# Redesigning a minibinder against chloramphenicol acetyltransferase

The target is chloramphenicol acetyltransferase from Desulfovibrionaceae, and the binder is an 80-residue minibinder.

Target sequence: MKTLDLHDWPRKSLYDYFRTLPSPHFSLTADVDVTALITKAKPRGIAPFSAVLYAVMRAANRIPEFRQRLDGPDVVEFDTVHPAPTVPIDGDRFAFCYFDYADRWPDFDHACARAIETGKQQTELKDDAAHRLDLVFTTCLPWLHFTSMHHPVQGPDDSFPRVAWGKFTEQNGRWTMPVNLQVHHALADGLHAGRFYQYMQETLDGFE

Starting binder sequence: RKITIYVRVRKRRDADGDVVYTIKIVVRVSDGDDDDDDDKKSRVFVFQITMRTSDDDKDKVIKVVKYFLKLLLHFLKRFS

A model of the two together, with the target as the first chain:
């Protein structure tokens, strides 16, 4: 983790502007192609939840602005950011499944599977990571075709990236899902959002 | 401590006959001395989603409302 030197920071003027706004977050929803995942990787035993979460987290870790957080008057940048998924389980329940990001797919997949198993054993909702800034919050809604979303935030200083993905749908052999991204505009803009979707797509296509 | 929950569901059909729901959930939290003014002691959490279904599917609407209410109430515990 390092603290940014804001004096020579190219975003300084944009940062100052967006820090004055009461609602400085922006949100995008776009379809992402999961054809390779569904038609190639899943039959080989790759779990779709783990693969999509890996694509999200790999993209977030490749974008420095998604590793940056507001910390009082400072901007800090983490070397690595980690998944904080909420995973639906039986009935109307969900679990929190925090775990460490791993760059290599097999290590990530293993850690993800263990975190989900541990989360399913929870009898009450706990948030042991309440003080961490190095998280990316994710939500999987595999039964829902959403077209837009606005995530709740803790206030104008909440700088956590938030990602949600929805139902896989097929049309003419092509599988897609909606992916929503919400970020703090003082730290990121449309360029970084575009890179996020590009990097996700590259990772998901790489499962071929 | 006082918690106010507002849920709004709007329904329309698009040109293709699909049903489009917009769901807004607002949770306002006020501390025990909120009979005063205002705004520093009152926190507002907003969730909004637009979703498409091929049928009029009220069960999905209820499921979304229940799921995100639980998530918002969890964030209230984390934040307080």
């Amino acid at each position: 983790m390092k603290t940014l030197d804001l004096h020579d920071w190219p975003r300084k003027s944009l940062y100052d502007y967006f820090r004055t706004l009461p609602s400085p977050h922006f949100s995008l929803t776009a379809d992402v192609d999961v054809t390779a995942l569904i038609t190639k990787a899943k039959p080989r035993g790759i779990a779709p939840f783990s693969a999509v979460l890996y694509a999200v987290m790999r993209a977030a870790n490749r974008i420095p602005e998604f590793r940056q957080r507001l910390d009082g008057p400072d901007v800090v940048e983490f070397d690595t950011v980690h998944p904080a998924p909420t995973v639906p389980i039986d009935g109307d329940r969900f679990a929190f499944c925090y775990f460490d990001y791993a760059d290599r797919w097999p290590d990530f997949d293993h850690a993800c599977a263990r975190a989900i198993e541990t989360g399913k054993q929870q009898t009450e909702l706990k948030d042991d990571a309440a003080h961490r800034l190095d998280l990316v919050f994710t939500t999987c809604l595999p039964w829902l075709h959403f077209t837009s979303m606005h995530h709740p935030v803790q206030g104008p200083d909440d700088s956590f990236p938030r990602v949600a993905w929805g139902k896989f749908t097929e049309q003419n052999g092509r599988w897609t899902m909606p992916v929503n991204l919400q970020v703090h505009h003082a730290l990121a803009d449309g360029l970084h959002a575009g890179r996020f979707y590009q990097y996700m797509q590259e990772t998901l296509d790489g499962f071929e | 401590r006082k918690i106010t929950i507002y849920v709004r569901v709007r329904k329309r059909r698009d040109a293709d006959g699909d049903v489009v729901y917009t769901i807004k959930i607002v949770v306002r939290v006020s501390d025990g001395d909120d009979d005063d003014d205002d705004d520093k002691k009152s926190r507002v959490f907003v969730f909004q989603i637009t979703m498409r279904t091929s049928d009029d599917d009220k069960d999905k609407v209820i499921k979304v409302v229940k799921y995100f209410l639980k998530l918002l109430l969890h964030f209230l515990k984390r934040f307080s």

Every structure and every outcome described here is computed; nothing has been measured in a laboratory.

## 1. I49W + F68L + L72V + R78K

The I49W + F68L + L72V + R78K variant's affinity for the target is predicted to decrease sharply against the starting design, which stays the working design. I49 sits on the binder's strand 3, against the target's F146 and M149; W49 meets P152 instead. On helix 1, F68 loses its contact with the target's L141 and L72 its contact with P152. R78 forms a salt bridge with the target's D127, whereas K78 only grazes that residue. The whole binder also shifts on the target. Tryptophan may be too bulky for the isoleucine's place, but four mutations changed together and none can be singled out.

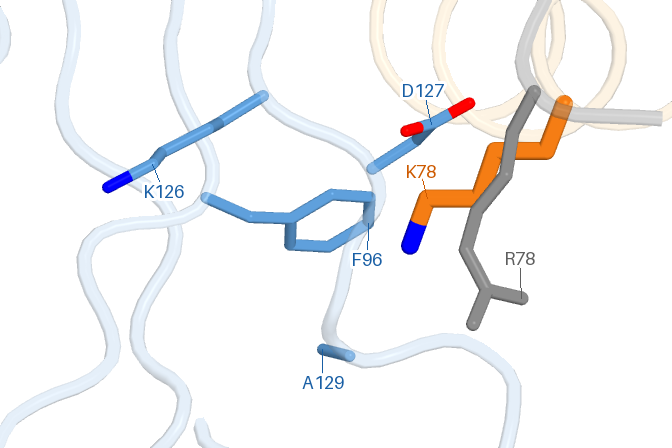
Close-up of R78K, with the old side chain in gray, the new one in orange and the target's F96, K126, D127 and A129 in blue; the old binder is laid onto the new pose. Dashes in these pictures mark polar contacts in a single prediction; the text follows the consensus of the predictions, so the two can differ.

## 2. F45Y + V46F

Under F45Y + V46F, binding to the target is predicted to be about the same, so neither mutation is carried forward. Both residues lie on strand 3 of the binder. F45 rests against the target's P152 and V153, while Y45 moves over to neighboring Q154. V46 touches H150, and so does F46. Tyrosine keeps the aromatic ring and adds a hydroxyl, which probably suits a neighborhood containing both nonpolar residues and a polar glutamine.

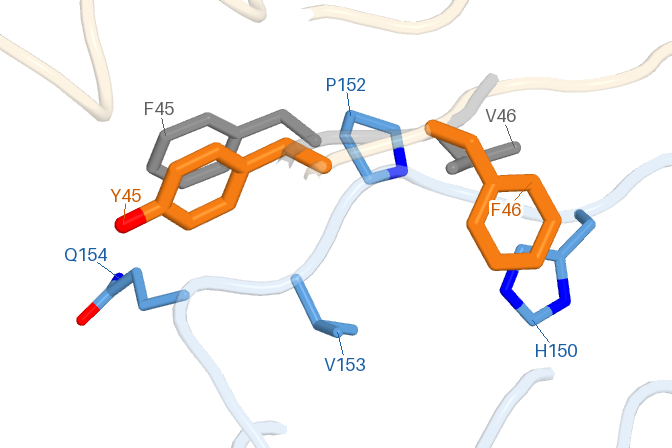
Close-up of F45Y and V46F, with the target's H150, P152, V153 and Q154.

## 3. Q48N + Y67W + L72K + R78F

The binder with Q48N + Y67W + L72K + R78F is predicted to be a far weaker hit than the working design, which remains the start. In that design, Q48 on strand 3 pairs backbone to backbone with the target's H150. On helix 1, Y67 hydrogen-bonds to T86 and lies against F94, T139 and L141, L72 meets P152, and R78 holds D127. The model finds no reliable placement for the variant, so its new contacts can't be read. One plausible problem is R78F, which removes the positive charge facing D127, though the four mutations can't be separated.

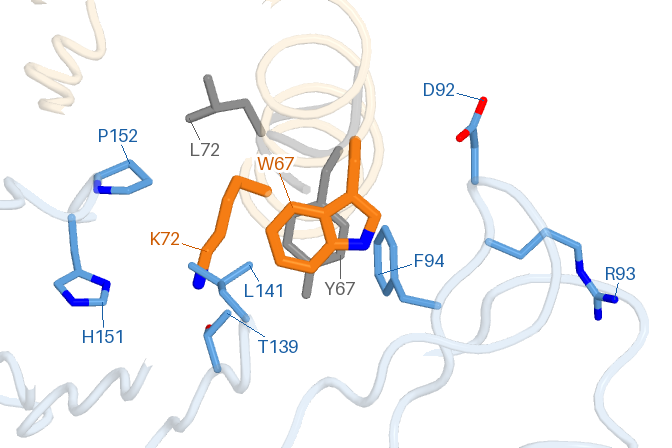
Close-up of Y67W and L72K, with the variant laid onto the earlier design's pose and the target's D92, R93, F94, T139, L141, H151 and P152 drawn.

## 4. R52Q + K63H

Affinity of the binder for the target following R52Q + K63H, with the working design as reference, is predicted to be maintained, and the working design doesn't change. R52, on strand 3, pairs through its backbone with the target's H145 and also rests against it. Q52 keeps both contacts and adds a hydrogen bond to H145. On helix 1, K63 and H63 both lie against the target's W143. The likely reason for the tie is that the main contacts survive both changes.

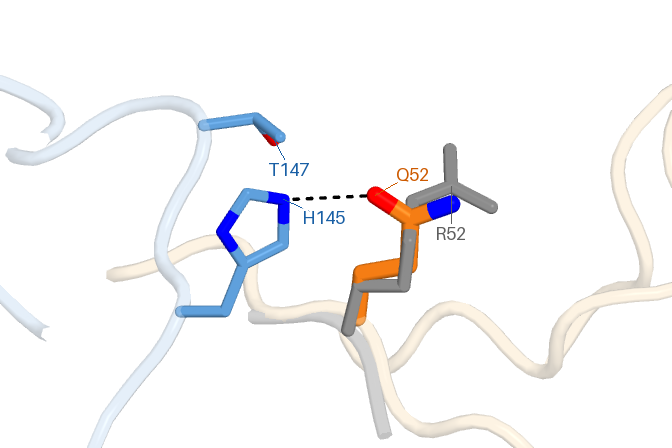
Close-up of R52Q, with the target's H145 and T147.

## 5. K63A + F75Y

The affinity of the K63A + F75Y variant, set against the working design, is predicted to come out about even, and the start is kept. Both positions are on helix 1. K63 lies along the target's W143, but the much smaller A63 hardly reaches it, and neighboring V64 loses its own contact with W143. F75 and Y75 both rest against P152. The lysine's contact with the tryptophan therefore seems to add little here.

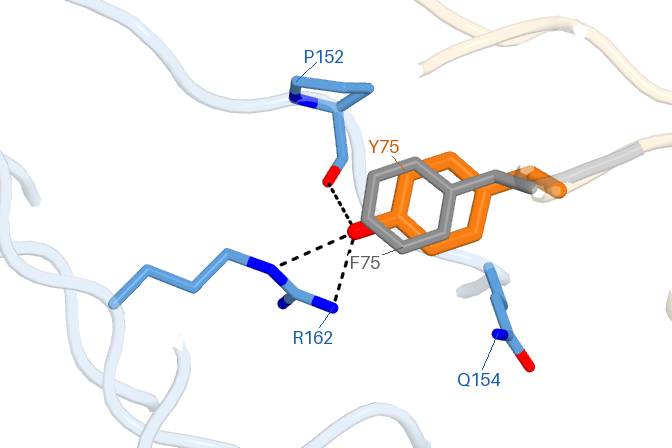
Close-up of F75Y, with the target's P152, Q154 and R162.

## 6. F45Y + H74K

The F45Y + H74K variant's affinity for the target is predicted to be maintained, about level with the working design, which stays in place. Y45 on strand 3 trades the target's P152 and V153 for Q154, this time with a hydrogen bond as well. On helix 1, H74 touches the target's F96, L125 and D127. K74 instead lies against F94 and F96, and its side chain hydrogen-bonds to the backbone of F94. New contacts probably offset the lost ones.

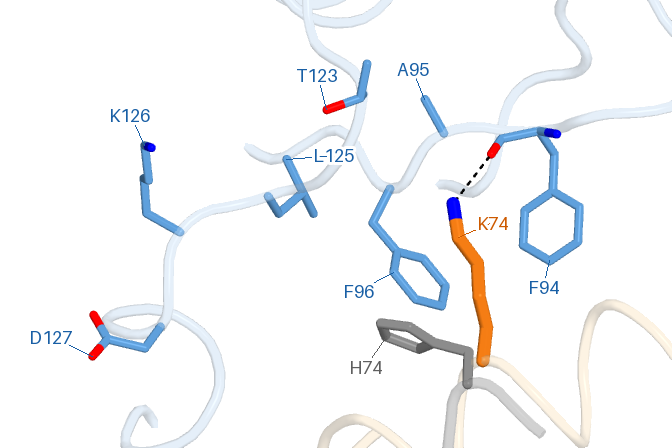
Close-up of H74K, with the target's F94, A95, F96, T123, L125, K126 and D127.

## 7. F47S + M51R + K70L + L71N

Under F47S + M51R + K70L + L71N, binding to the target is predicted to be far worse, and the working design is unchanged. On strand 3, F47 covers the target's M149 and P152, and M51 covers L144 and F146. On helix 1, K70 and L71 both lie against F94. With these four replaced, no dependable pose emerges. Swapping nonpolar side chains for polar serine, charged arginine and polar asparagine beside mostly nonpolar target residues is a likely cause, but the share of each is unknown.

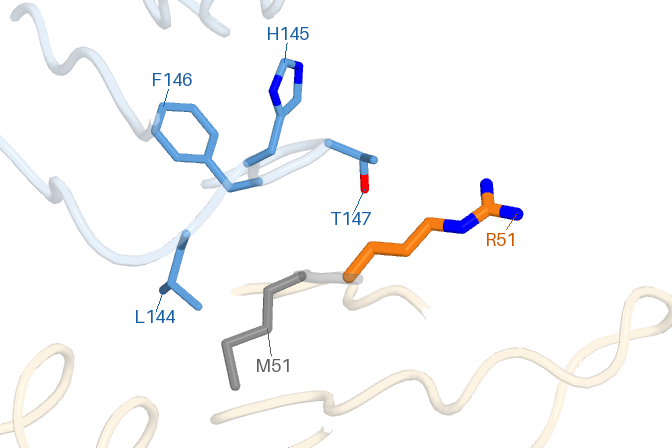
Close-up of M51R, with the target's L144, H145, F146 and T147.

## 8. F47L + I49L + M51L + H74Y

The binder with F47L + I49L + M51L + H74Y is predicted to be a weaker hit than the working design, so the start still stands. Strand 3 gives ground at three places: L47 keeps the target's P152 but loses M149, L49 keeps M149 but loses F146, and L51 has only slight contact where M51 lay against L144 and F146. On helix 1, Y74 keeps F96 but drops L125 and D127. Leucine is as nonpolar as the residues it replaces, so the poorer fit may be one of shape rather than polarity.

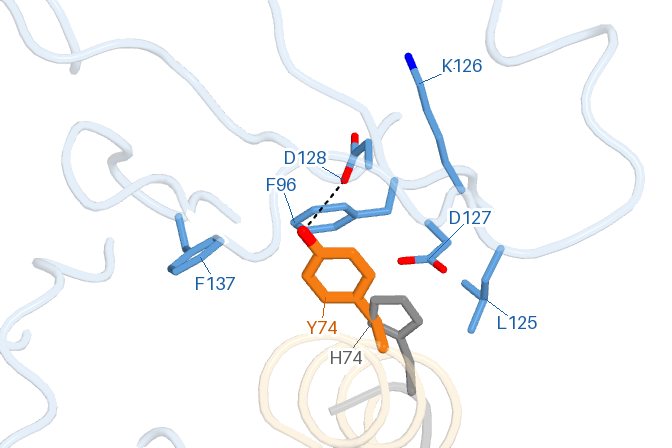
Close-up of H74Y, with the target's F96, L125, K126, D127, D128 and F137.

## 9. I49H + F68M

Affinity of the binder for the target following I49H + F68M, with the working design as reference, is predicted to fall steeply, and the start is retained. I49 on strand 3 meets the target's F146 and M149, while F68 on helix 1 meets L141. The variant has no trustworthy pose, so the contacts of H49 and M68 are unknown. Polar histidine is probably a poor match for the nonpolar pair that I49 faces, though F68M may contribute too.

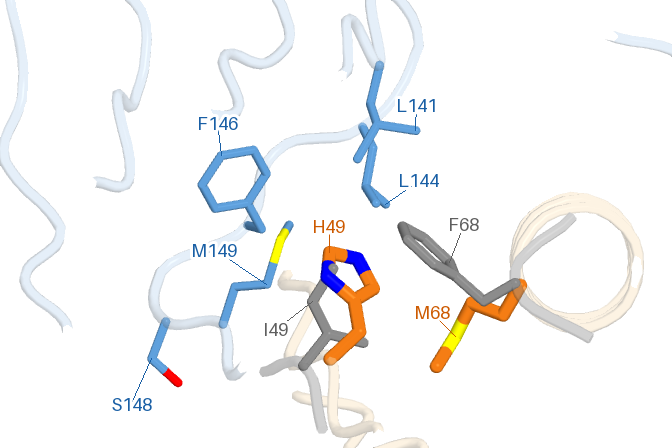
Close-up of I49H and F68M, with the variant laid onto the earlier design's pose and the target's L141, L144, F146, S148 and M149 drawn.

## 10. F47M + V65I + Y67F + H74A

The affinity of the F47M + V65I + Y67F + H74A variant, set against the working design, is predicted to come out ahead. All four mutations are carried forward, and this becomes the working design. On strand 3, M47 keeps the target's P152 but gives up M149. On helix 1, residue 65 has no steady target contact before or after. F67 loses the tyrosine's hydrogen bond to T86, keeps F94, T139 and L141, and adds W143. A74 swaps L125 and D127 for F94 while keeping F96. F68 now reaches M149, and the side chain of R78 gains a hydrogen bond to the backbone of R132. Phenylalanine's lack of a polar group may suit the largely nonpolar surroundings of position 67, but no single mutation can claim the gain.

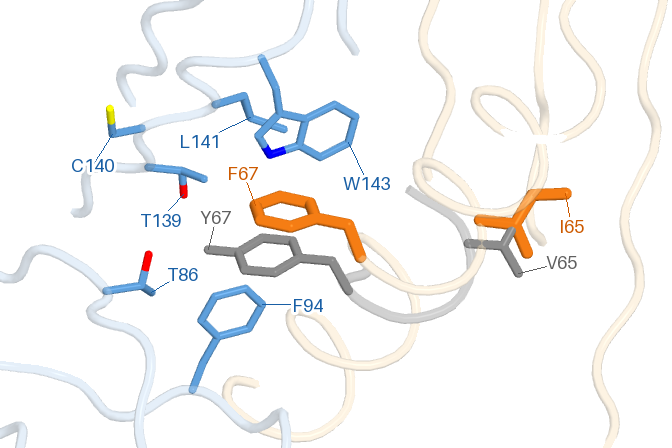
Close-up of Y67F and V65I, with the target's T86, F94, T139, C140, L141 and W143.

## 11. K70E + L73H

The K70E + L73H variant's affinity for the target is predicted to be maintained, near that of the working design, which is kept. K70, on helix 1, now forms a salt bridge with the target's D92 and lies against F94. E70 gives up that salt bridge, keeps F94 and touches R93. L73 only brushes L125, and H73 has no steady contact. The negative glutamate sits near a positive arginine, which may make up for losing D92.

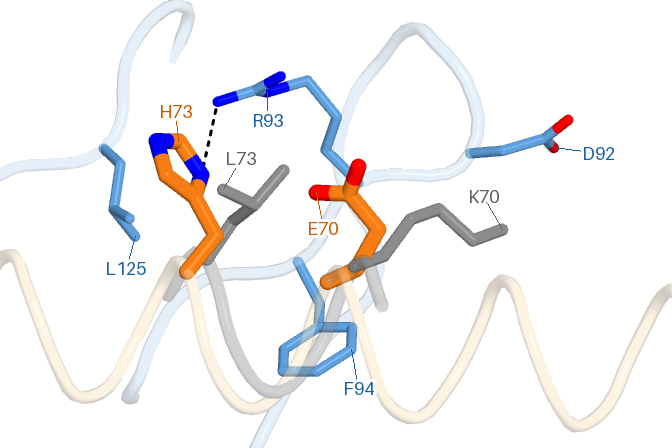
Close-up of K70E and L73H, with the target's D92, R93, F94 and L125.

## 12. R43Q + M47F + M51D + R78K

Under R43Q + M47F + M51D + R78K, binding to the target is predicted to be far worse, and the working design stays. On strand 3, R43 lightly touches the target's Q154, M47 meets P152 and M51 meets L144. On helix 1, R78 now makes a salt bridge with D127, a hydrogen bond to Y98, others to the backbones of A129 and R132, and contacts with F96, A130 and F137. The variant can't be placed with any confidence. M51D sets a charged side chain against a nonpolar leucine, a probable fault, but the mutations aren't tested apart.

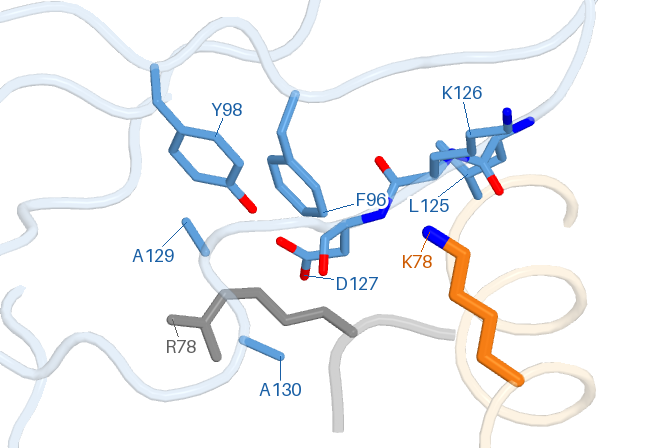
Close-up of R78K, with the variant laid onto the earlier design's pose and the target's F96, Y98, L125, K126, D127, A129 and A130 drawn.

## 13. R52K + R78Y

The binder with R52K + R78Y is predicted to be a hit comparable to the working design, which doesn't change. K52 on strand 3 keeps its backbone pairing with the target's H145 and adds contact with T147. On helix 1, Y78 loses the salt bridge with D127 and the hydrogen bond to Y98. It still lies against F96, A130 and F137, and still hydrogen-bonds to the backbone of A129. Tyrosine's aromatic ring among these mostly nonpolar residues may compensate for the missing charge.

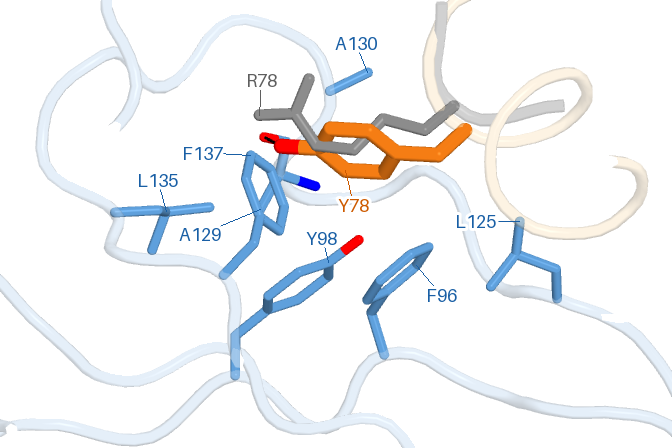
Close-up of R78Y, with the target's F96, Y98, L125, A129, A130, L135 and F137.

## 14. F45Y + K60L

Affinity of the binder for the target following F45Y + K60L, with the working design as reference, is predicted to increase. Both mutations are carried forward into a new working design. Y45 on strand 3 keeps the target's V153 but loses P152. At the start of helix 1, K60 touches L144, whereas L60 lies against both W143 and L144. F45Y came out about even in two earlier pairings, so nonpolar leucine beside these two nonpolar residues is the likelier source of the gain, though K60L isn't tested alone.

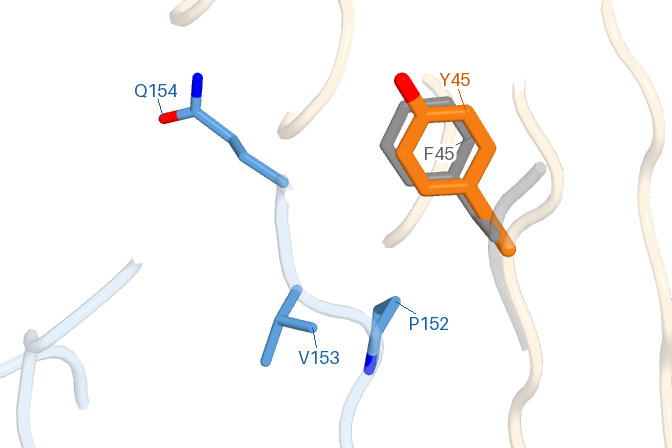
Close-up of F45Y, with the target's P152, V153 and Q154.

## 15. I49Y + V64W + L71Q + R78N

The affinity of the I49Y + V64W + L71Q + R78N variant, set against the working design, is predicted to come out far behind, so none of the four is kept. I49 on strand 3 faces the target's F146 and M149. On helix 1, V64 covers W143 and L144, L71 grazes T86, F94 and T139, and R78 grips D127. The model gives no firm pose for the variant. Asparagine at 78 has neither arginine's charge nor its length, a likely handicap, but the other three changes may matter as much.

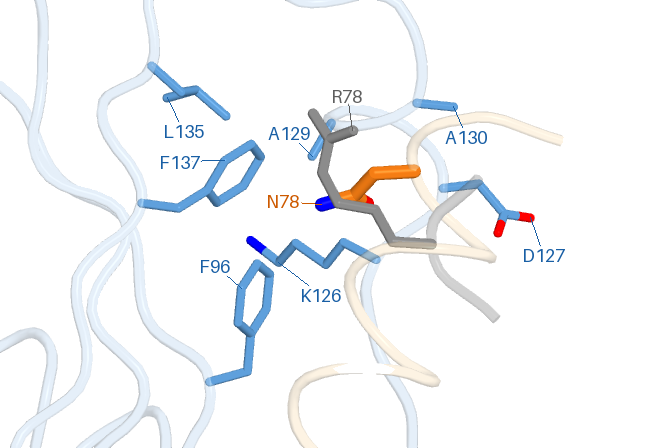
Close-up of R78N, with the target's F96, K126, D127, A129, A130, L135 and F137.

## 16. I49A + L71I + R78Y + F79V

The I49A + L71I + R78Y + F79V variant's affinity for the target is predicted to be maintained, roughly equal to that of the working design, which is kept. A49 on strand 3 holds the target's M149 but loses F146. On helix 1, I71 makes firmer contact with T86 and F94, Y78 gives up the salt bridge with D127 but keeps F96, A129, A130 and F137, and V79 keeps Q154 but loses F160. All four replacements avoid adding charge, and the nonpolar contacts that remain may be enough to hold the level.

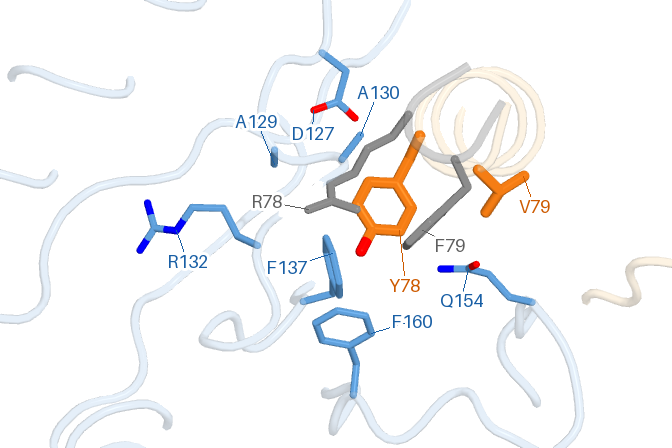
Close-up of R78Y and F79V, with the target's D127, A129, A130, R132, F137, Q154 and F160.

## 17. S30T + K41N

Under S30T + K41N, binding to the target is predicted to be essentially unaffected, and the working design stands. Residue 30 is on strand 2 and residue 41 in a loop of the binder. Neither has a steady target contact before or after, which probably explains the lack of effect.

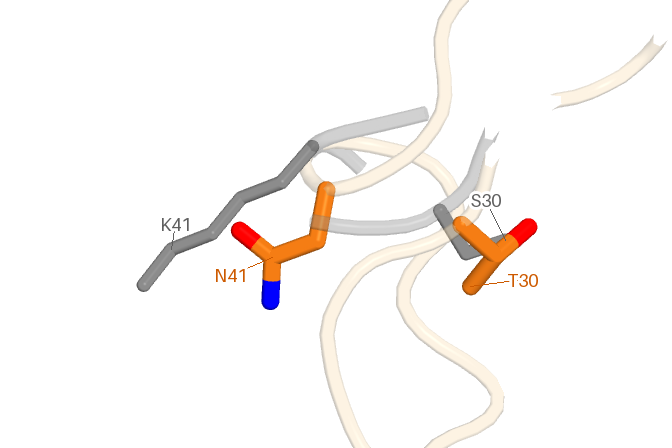
Close-up of S30T and K41N, where no target residue is close enough to be drawn.

## The final design

The best design overall is the one from variant 14. It carries F45Y, F47M, K60L, V65I, Y67F and H74A, and is predicted to bind better than the start.

Final binder sequence: RKITIYVRVRKRRDADGDVVYTIKIVVRVSDGDDDDDDDKKSRVYVMQITMRTSDDDKDLVIKVIKFFLKLLLAFLKRFS

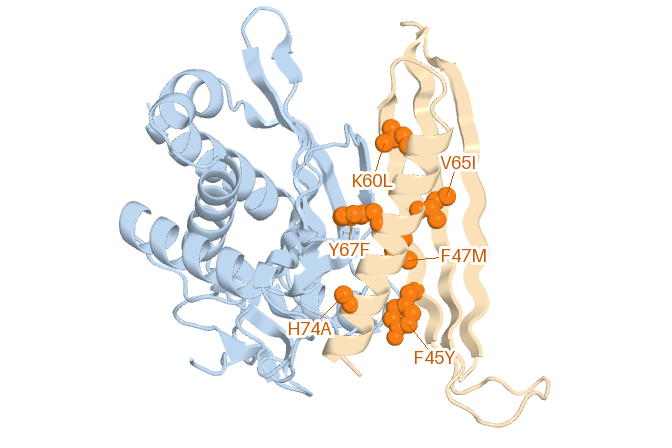
The whole final complex, with the target in pale blue, the binder in pale orange and the side chains that differ from the start as orange spheres.

## What this target wants from a binder

The predictions favor a binder that lays one strand and one helix across the target. On the strand, the backbones of residues 48, 50 and 52 pair with the target's H145 to H150 stretch. Side chain 52 can vary: arginine, glutamine and lysine all serve. Positions 47, 49 and 51 face mostly nonpolar residues and favor nonpolar side chains of suitable shape. Methionine does well at 47, and isoleucine at 49, where alanine is tolerated.

On the helix, the predictions favor nonpolar residues at 60, 64, 67 and 68, near W143, L144, F94 and L141. Phenylalanine at 67 and leucine at 60 both arrived with gains, though never alone. Position 74 accepts a small alanine beside F96. At 78, arginine can pair with D127, and tyrosine holds level by resting against nonpolar neighbors. Position 63 is forgiving, and 70 accepts either lysine or glutamate.

The changes to avoid are polar or bulky aromatic residues at 49, charge at 51, and lysine, asparagine or phenylalanine at 78. All of these appeared only in losing combinations, so they are warnings rather than isolated effects.